# Shaping a minibinder for Sirex odorant binding protein 11

The target is odorant binding protein 11 from the woodwasp Sirex.

Target sequence: MKSFFLICFLCISGTLAARPKAETKEECYKSSGLTADDVKAVKSSSLTPEQQKVLGAYFVCFLKDRGILSDNGHFDIEASKKDIEPEHLEIAQPVLEVCGKDEGSNALETTMKLLMCTKEKSGNVLFETLDLF

The site consists of two largely helical stretches, Glu87 to Val98 and Glu120 to Thr129, which mix nonpolar and charged side chains. The binder is a 77-residue helical miniprotein that faces them mainly with helices 2 and 4.

Starting binder: QSSLELALEELQNADDEGGAKEAVFIAMLAYIDKNGNADEAEEYVLKKAKTKKAKKSVKKYAKKFKKAFKKIKKKLQ

Computed backbone of the complex, before any changes:
């Protein structure tokens, strides 16, 4: 009976608190197949169509796992702000407000629109700031 | 048309402080991405601001941007 309580408590802890970004990243690297070379290609703006697909799968995984993106492609701007460290939020917020409003018809389309907009508005500054890889 | 040029256009047309802040911050980010210097970014954005209202917004919000950006750079070091 005491061991049963401990198991339930650990399960609740895993679901009640946002897990460290490092755990989300590890899971989404595995599920998407995103590699370090793909990340370099993002920063150099030289993505092949296959790399775009892999990058999209990575960020759909990342944003859903963190409660920011719904299955039907709703981007929750307020959830995104809460997931950003306070010292980074003031710089990130204007881009999130501009880029977070243009949703697609599904999770992948919304994610790709958001990534392209963020890259267009901030270049690599936000990708390097927000601990996304 | 570049993101920097679009942000400068939005700055000229901003109706409120929120829109002006967004425009200045995005212009600063776009410049820094290419050139890496926040003081140069402020100088460039100020030069490109065409109205007295836009120049006032640049002075106000570029100062706020640089303060926030310095905190990010300090923490990364």
């Amino acid at each position: 009976m005491k061991s049963f309580f401990l198991i339930c408590f650990l399960c609740i802890s895993g679901t009640l608190a946002a897990r460290p970004k490092a755990e989300t990243k590890e899971e989404c690297y595995k599920s998407s197949g995103l590699t370090a070379d793909d990340v370099k290609a993002v920063k150099s703006s030289s993505l092949t169509p296959e790399q775009q697909k892999v990058l999209g799968a990575y960020f759909v995984c990342f944003l859903k796992d963190r409660g920011i993106l719904s299955d039907n492609g709703h981007f929750d701007i307020e959830a995104s702000k809460k997931d950003i460290e306070p010292e980074h939020l003031e710089i990130a917020q204007p881009v999130l407000e501009v880029c977070g409003k243009d949703e697609g018809s599904n999770a992948l389309e919304t994610t790709m629109k958001l990534l392209m907009c963020t890259k267009e508005k901030s270049g690599n500054v936000l990708f390097e700031t927000l601990d996304l890889f | 048309q570049s993101s920097l040029e679009l942000a400068l256009e939005e700055l000229q047309n901003a109706d409120d402080e929120g829109g002006a802040k967004e425009a200045v911050f995005i212009a600063m980010l776009a410049y820094i991405d290419k050139n890496g210097n926040a003081d140069e970014a402020e100088e460039y954005v100020l030069k490109k601001a065409k109205t007295k209202k836009a120049k006032k917004s640049v002075k106000k919000y570029a100062k706020k941007f640089k303060k926030a950006f310095k905190k990010i750079k300090k923490k990364l070091q």

Every structure and binding outcome described here is computed, and none is measured. Each round makes swaps in the reference, the best binder up to that point.

## Glu22Phe/Ile26Gln/Lys64Arg/Phe65Leu

What do these swaps in helices 2 and 4 do to the starting binder? They are predicted to weaken binding greatly, so it remains the reference.

Phe22 extends its packing from the target's Pro94 to Val98 and Lys121, and Arg64 forms a salt bridge with the target's Glu90. Leu65 still meets Ile91. However, polar Gln26 loses isoleucine's packing against Val98 and Lys121, a plausible cost that cannot be separated from the other swaps.

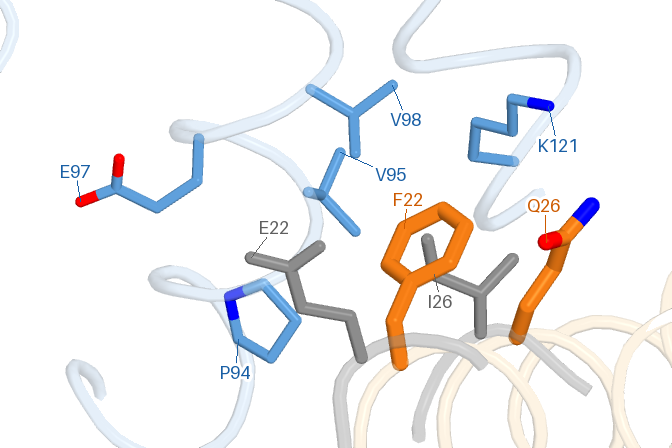
Glu22Phe and Ile26Gln near the target's Pro94, Val98 and Lys121, with old side chains gray, new ones orange and target residues blue. Each close-up shows one of several predicted models, with close polar atoms joined by dashes; the discussion ignores those that don't recur across predictions.

## Lys75His

Does histidine at this helix 4 position make a difference? Computed binding is essentially unchanged, and the reference keeps lysine.

Lys75 only grazes the target's Glu85, and His75 only grazes Glu87 and His88, so little seems to be at stake.

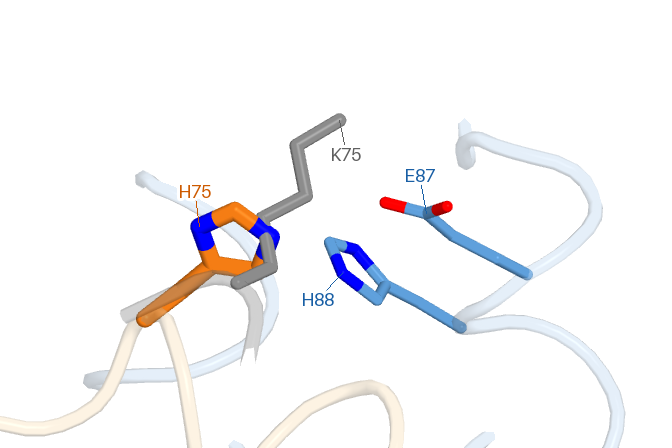
Lys75His beside the target's Glu87 and His88, with the old binder laid onto the new pose.

## Leu6Phe/Ile26Tyr/Phe65Glu/Ile72Gln

How does the binder respond to this set? The predicted effect is strongly negative, and the swaps are dropped.

No reliable bound arrangement emerges. Leu6 has no stable contact to lose, but the reference's Ile26 rests on the target's Val98, while Phe65 and Ile72 cover Ile91. Bringing polar or charged groups to these nonpolar surfaces may explain the result.

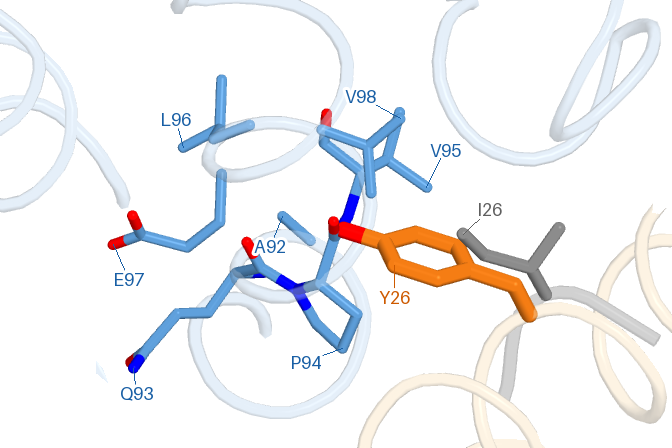
Ile26Tyr near the target's Pro94, Val95 and Val98, with the variant laid onto the earlier pose.

## Ser3Asp/Lys21Arg/Ile26His/Phe69Asp

What follows from swaps spread over helices 1, 2 and 4? The variant is expected to be a much weaker binder and is set aside.

The model cannot place it with confidence. Asp3 puts a negative charge where serine hydrogen-bonds to the backbone of the target's Glu120, and Asp69 puts one near nonpolar Ile91 and Val125. Ile26 is also lost, while Arg21 keeps the charge that pairs with the target's Glu90. No single cause stands out.

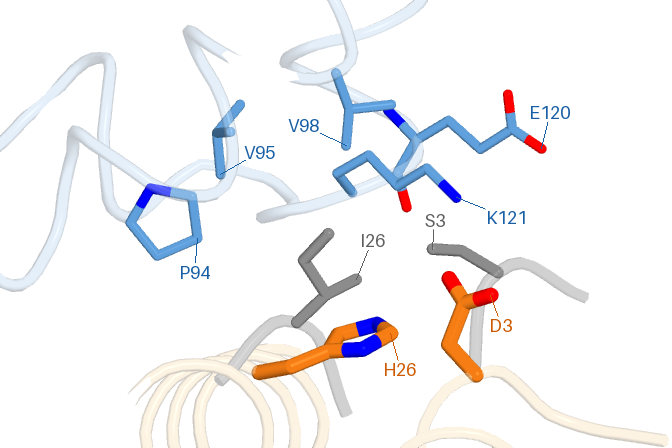
Ile26His and Ser3Asp with the target's Val98, Glu120 and Lys121.

## Ala68Ser

What does an added hydroxyl do in helix 4? The predicted effect is neutral, leaving the reference as it is.

Alanine packs against the target's Glu90 and Ile91. Serine keeps the Ile91 contact and hydrogen-bonds to Glu90, a bond that may merely replace those both groups make with water.

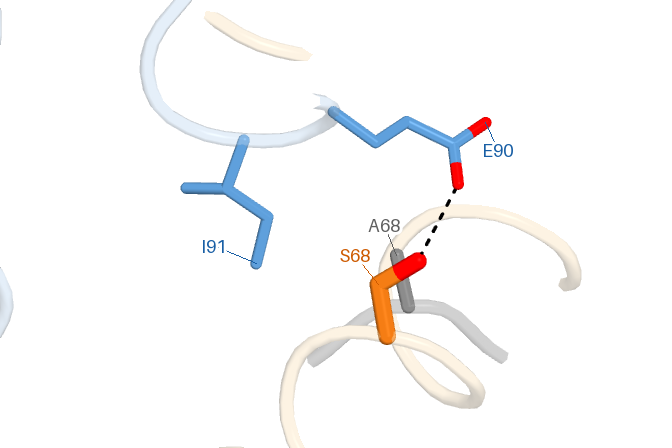
Ala68Ser beside the target's Glu90 and Ile91.

## Lys73Met

What happens when this helix 4 lysine becomes methionine? Computed binding goes up, and the variant becomes the reference.

Lys73 has no lasting target contact, and Met73 only brushes Thr129, so the benefit is probably indirect. The binder's Leu29, Ile72 and Leu76 gain packing against the target's Leu126, Glu87 and Thr129 respectively, although Ile26 loses Val98 and Ala68 loses Ile91.

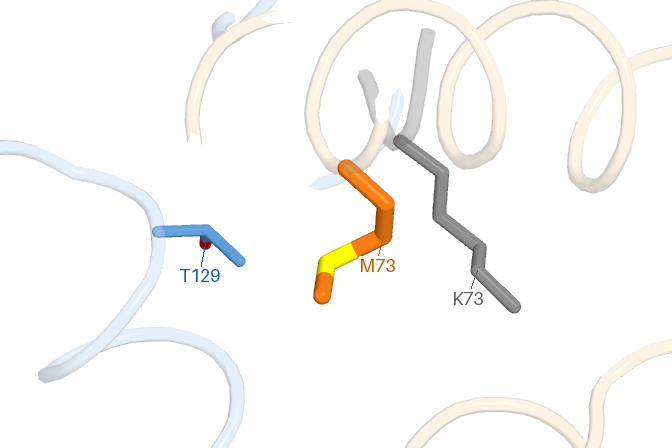
Lys73Met near the target's Thr129.

## Ile26Thr

Can threonine stand in for isoleucine in helix 2? The variant is predicted to bind far worse, and Ile26 stays.

The reference's Ile26 lies against the target's Lys121, whereas the variant finds no dependable pose. Threonine is also branched, but smaller and more polar. This lone swap suggests a need for a well-fitting nonpolar side chain, consistent with the earlier variants carrying glutamine, tyrosine or histidine here.

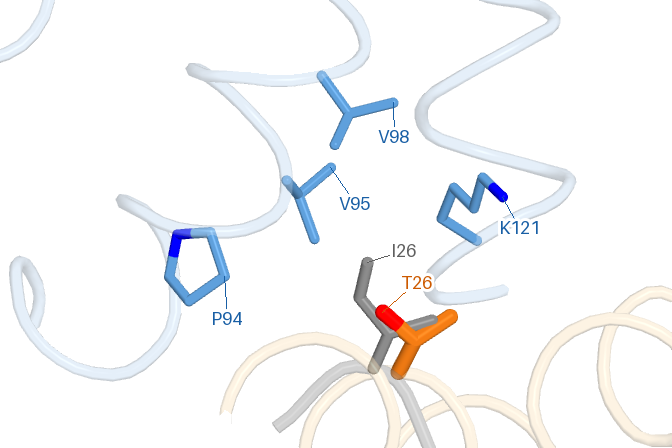
Ile26Thr with the target's Pro94, Val95, Val98 and Lys121.

## Asp33Met/Phe65Glu

What if helix 2 gives up a negative charge and helix 4 gains one? Computed binding falls sharply, so neither swap is kept.

The bound arrangement becomes uncertain. Asp33 touches the target's Ser122 and Gly123 and hydrogen-bonds to the Asn124 backbone, a role poorly suited to methionine. Glu65 replaces the ring covering Ile91 with a charge. Either could be responsible.

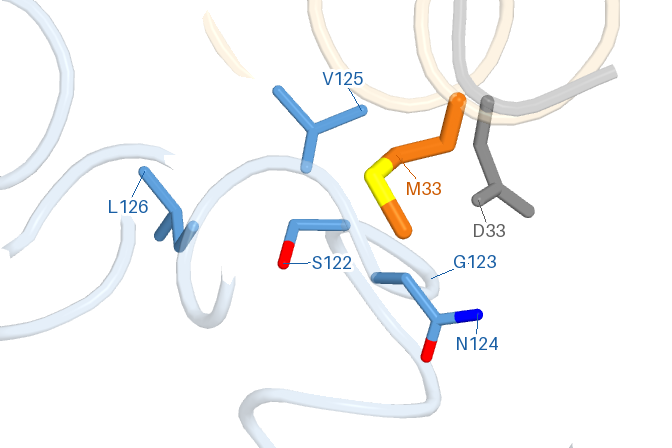
Asp33Met near the target's Ser122, Gly123 and Asn124, with the variant laid onto the earlier pose.

## Leu6Glu/Lys21Tyr/Ala68Ser/Leu76Lys

How do these swaps around the interface fare? Together they are predicted to strengthen binding, and all enter the reference.

Tyr21 trades a salt bridge with the target's Glu90 for a hydrogen bond to its backbone and packing on Pro94, a good surface for an aromatic ring. Glu6, replacing an unengaged leucine, pairs with Lys121 but sits near like-charged Glu120. Lys76 exchanges packing on Thr129 for a hydrogen bond to the Glu128 backbone. Ser68 touches Ile91 instead of Glu90. Since that swap was neutral alone, the gain may lie with the others.

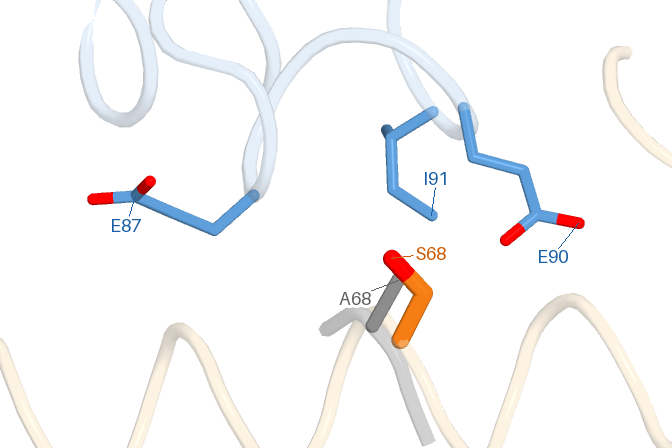
Ala68Ser among the target's Glu87, Glu90 and Ile91.

## Phe25Met/Ala30Ser/Ile72Phe/Met73Leu

What comes of reshaping these residues in helices 2 and 4? A much weaker binder is expected, and the reference stands.

Met25 keeps the target's Glu90 and Pro94 but loses Ile91. Bulkier Phe72 gives up Glu87 for Glu128, and Lys76 loses its backbone hydrogen bond. Ser30 and Leu73 hardly engage the target, like their predecessors. A poorer fit at 25 or 72 is plausible.

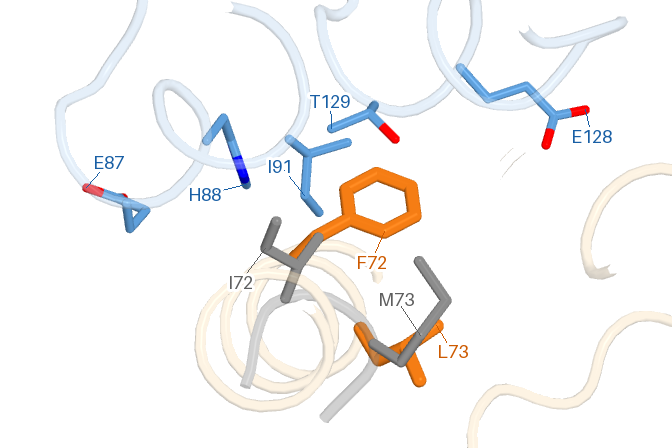
Ile72Phe and Met73Leu near the target's Glu87, His88, Glu128 and Thr129.

## Ser3Ala/Glu22Lys/Ile26Lys/Leu29Arg

How does added positive charge along helix 2, with alanine in helix 1, affect the binder? It is predicted to bind far worse, so nothing carries forward.

No convincing complex is found. Lys22, Lys26 and Arg29 replace residues that pack on the target's Pro94, Val98 and Val125. Burying these charges, close to the target's Lys121, is probably costly. Ala3 also lacks serine's hydroxyl for bonding to Glu120.

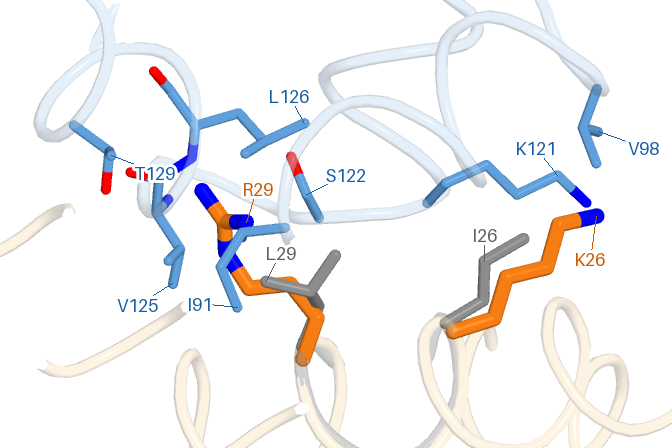
Leu29Arg and Ile26Lys near the target's Val98, Lys121 and Val125, with the variant laid onto the earlier pose.

## Phe25Ile/Ile32Thr/Asp33Glu/Ile72Phe

What is the effect of this combination? Computed binding goes down steeply, and the reference is retained.

Ile25 holds only the target's Pro94, losing Glu90 and Ile91, and Thr32 loses a faint contact with Val125. Glu33 keeps the charge but misses the Asn124 backbone, perhaps because it is longer. Phe72 leaves Glu87 and His88 for Glu128. These losses may add up.

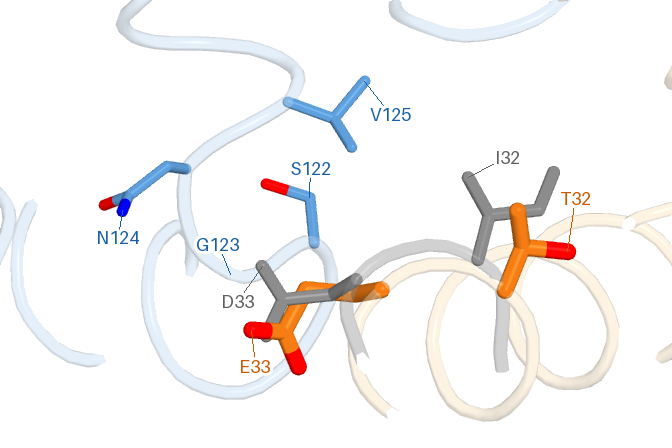
Asp33Glu and Ile32Thr beside the target's Ser122 to Val125.

## Gly18His/Ala30Gln

What do larger, polar side chains do at these helix 2 positions? The predicted effect is positive, making this the reference.

His18 hydrogen-bonds to the target's Glu97, where glycine had no stable contact. Ala30 scarcely reaches Lys121, whereas Gln30 packs against it and hydrogen-bonds to the backbone of Glu120 and Lys121. The added reach apparently outweighs the loss of Glu6's salt bridge, though neither swap can claim sole credit.

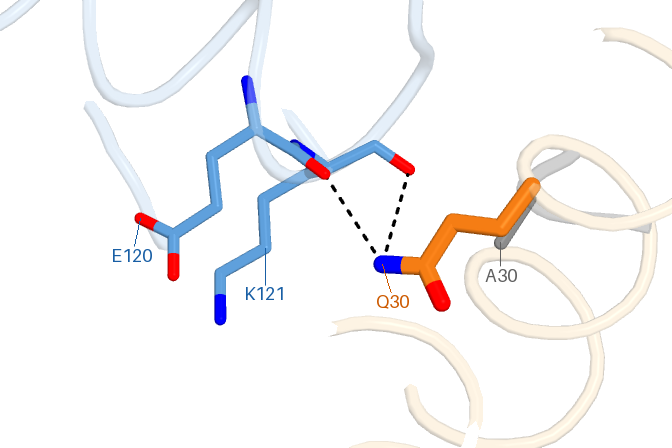
Ala30Gln with the target's Glu120 and Lys121.

## Phe25Leu/Gln30Ala/Ile32Met/Ile72Leu

How does this all-nonpolar set compare? It is predicted to weaken binding markedly and is discarded.

Leu25 loses the target's Glu90 and Ile91, Ala30 forfeits glutamine's hydrogen bonds, and Leu72 no longer reaches Thr129. Met32 skims Val125 just as isoleucine does. Being nonpolar is apparently not enough, and shape may matter too.

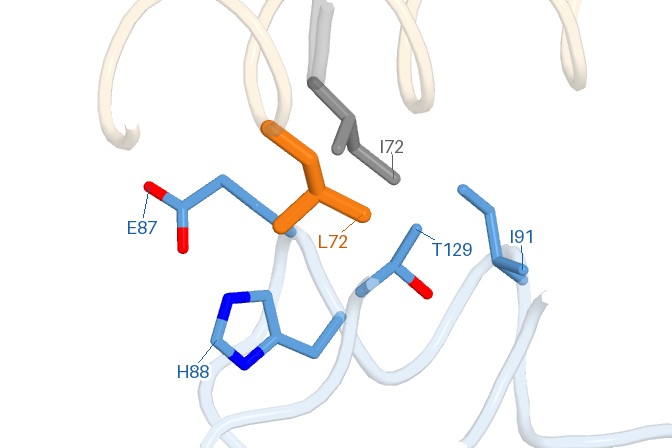
Ile72Leu among the target's Glu87, His88, Ile91 and Thr129.

## Glu22Ala/Leu29Ser

What happens when these helix 2 side chains shrink? The predicted effect is strongly negative, and the reference holds.

Ala22 escapes glutamate's proximity to the target's like-charged Glu97 but hardly reaches Pro94. Ser29 still touches Ser122 and Val125, though with much less nonpolar surface than leucine. The binder's His18 also loses its hydrogen bond, and Ile72 slips off Ile91, suggesting a looser fit.

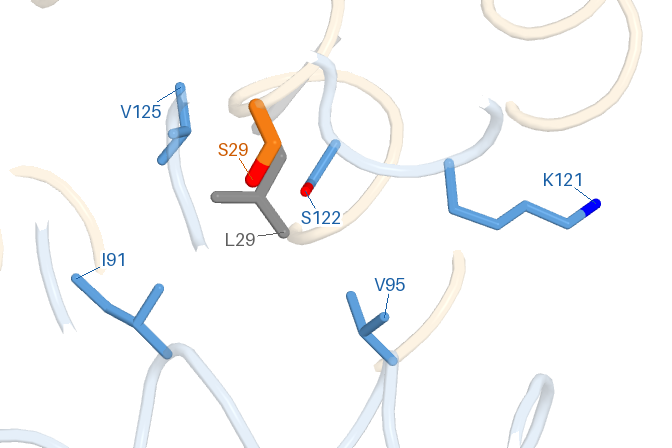
Leu29Ser with the target's Ile91, Ser122 and Val125.

## Gln30Thr

Does a shorter polar residue at this helix 2 position matter? Computed binding stays about level, and the reference keeps glutamine.

Thr30 packs on the target's Lys121 without the backbone hydrogen bonds, while the binder's Glu6 regains its salt bridge. Those hydrogen bonds therefore seem replaceable.

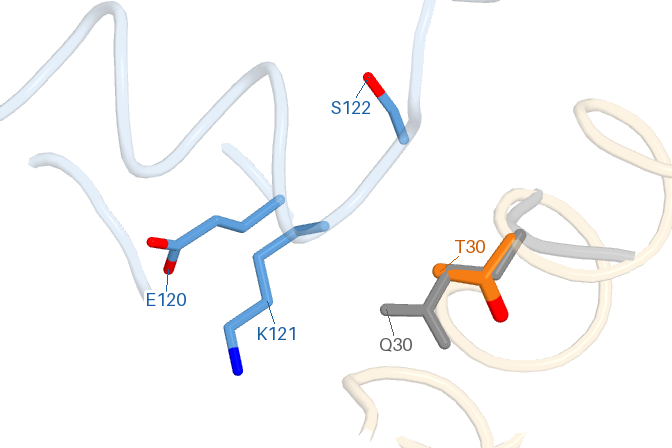
Gln30Thr beside the target's Glu120, Lys121 and Ser122.

## Glu22Ile/Phe25Thr

How do these branched side chains serve in helix 2? The variant is expected to be a stronger binder and becomes the reference.

Ile22 keeps the packing on the target's Pro94 while removing a negative charge near Glu97. Thr25 gives up Glu90 but holds Ile91 and Pro94. Meanwhile the binder's Tyr21, Leu29 and Ile32 gain packing on Glu90, Leu126 and Val125 respectively. Methionine, isoleucine and leucine at 25 all lost Ile91, so keeping that contact may matter more than size, although no swap here was tested alone.

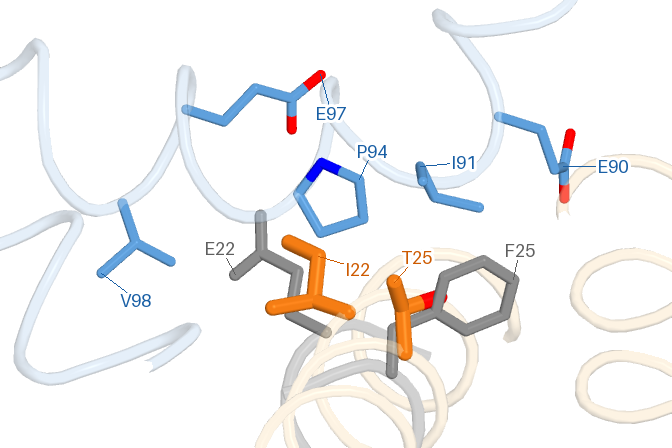
Phe25Thr and Glu22Ile with the target's Glu90, Ile91, Pro94 and Glu97.

## The resulting design

This last reference is the best overall. It is predicted to bind far better than the starting binder, with a confidently modelled interface.

Final binder: QSSLEEALEELQNADDEHGAYIAVTIAMLQYIDKNGNADEAEEYVLKKAKTKKAKKSVKKYAKKFKKSFKKIMKKKQ

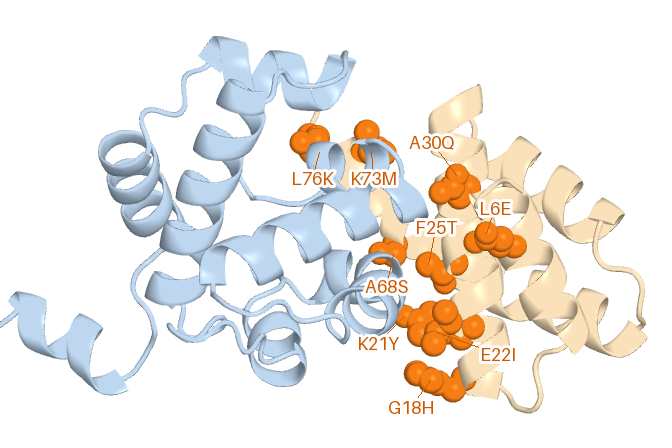
The whole final complex, with the target pale blue, the binder pale orange and side chains that differ from the start as orange spheres.

## What this target wants

The predictions favor snug, largely nonpolar packing at the center. The binder's Ile22 and Thr25 cover the target's Pro94, and Thr25, Phe65 and Ile72 surround Ile91. Ile26 rests on Lys121, while Leu29 and Ile32 meet Val125. The clearest single-swap evidence supports keeping Ile26 and prefers methionine to lysine at 73.

Around this center, the predictions favor hydrogen-bonding side chains of suitable length. The binder's His18 reaches Glu97, while Ser3, Tyr21, Gln30, Asp33 and Lys76 engage the target's backbone. Positions 30, 68 and 75 tolerate some variation.

The changes to avoid, mostly inferred from combined swaps, are polar or charged residues at 26 and 29, a negative charge at 65, longer replacements for Asp33, departures from isoleucine at 72, and side chains at 25 that lose touch with the target's Ile91.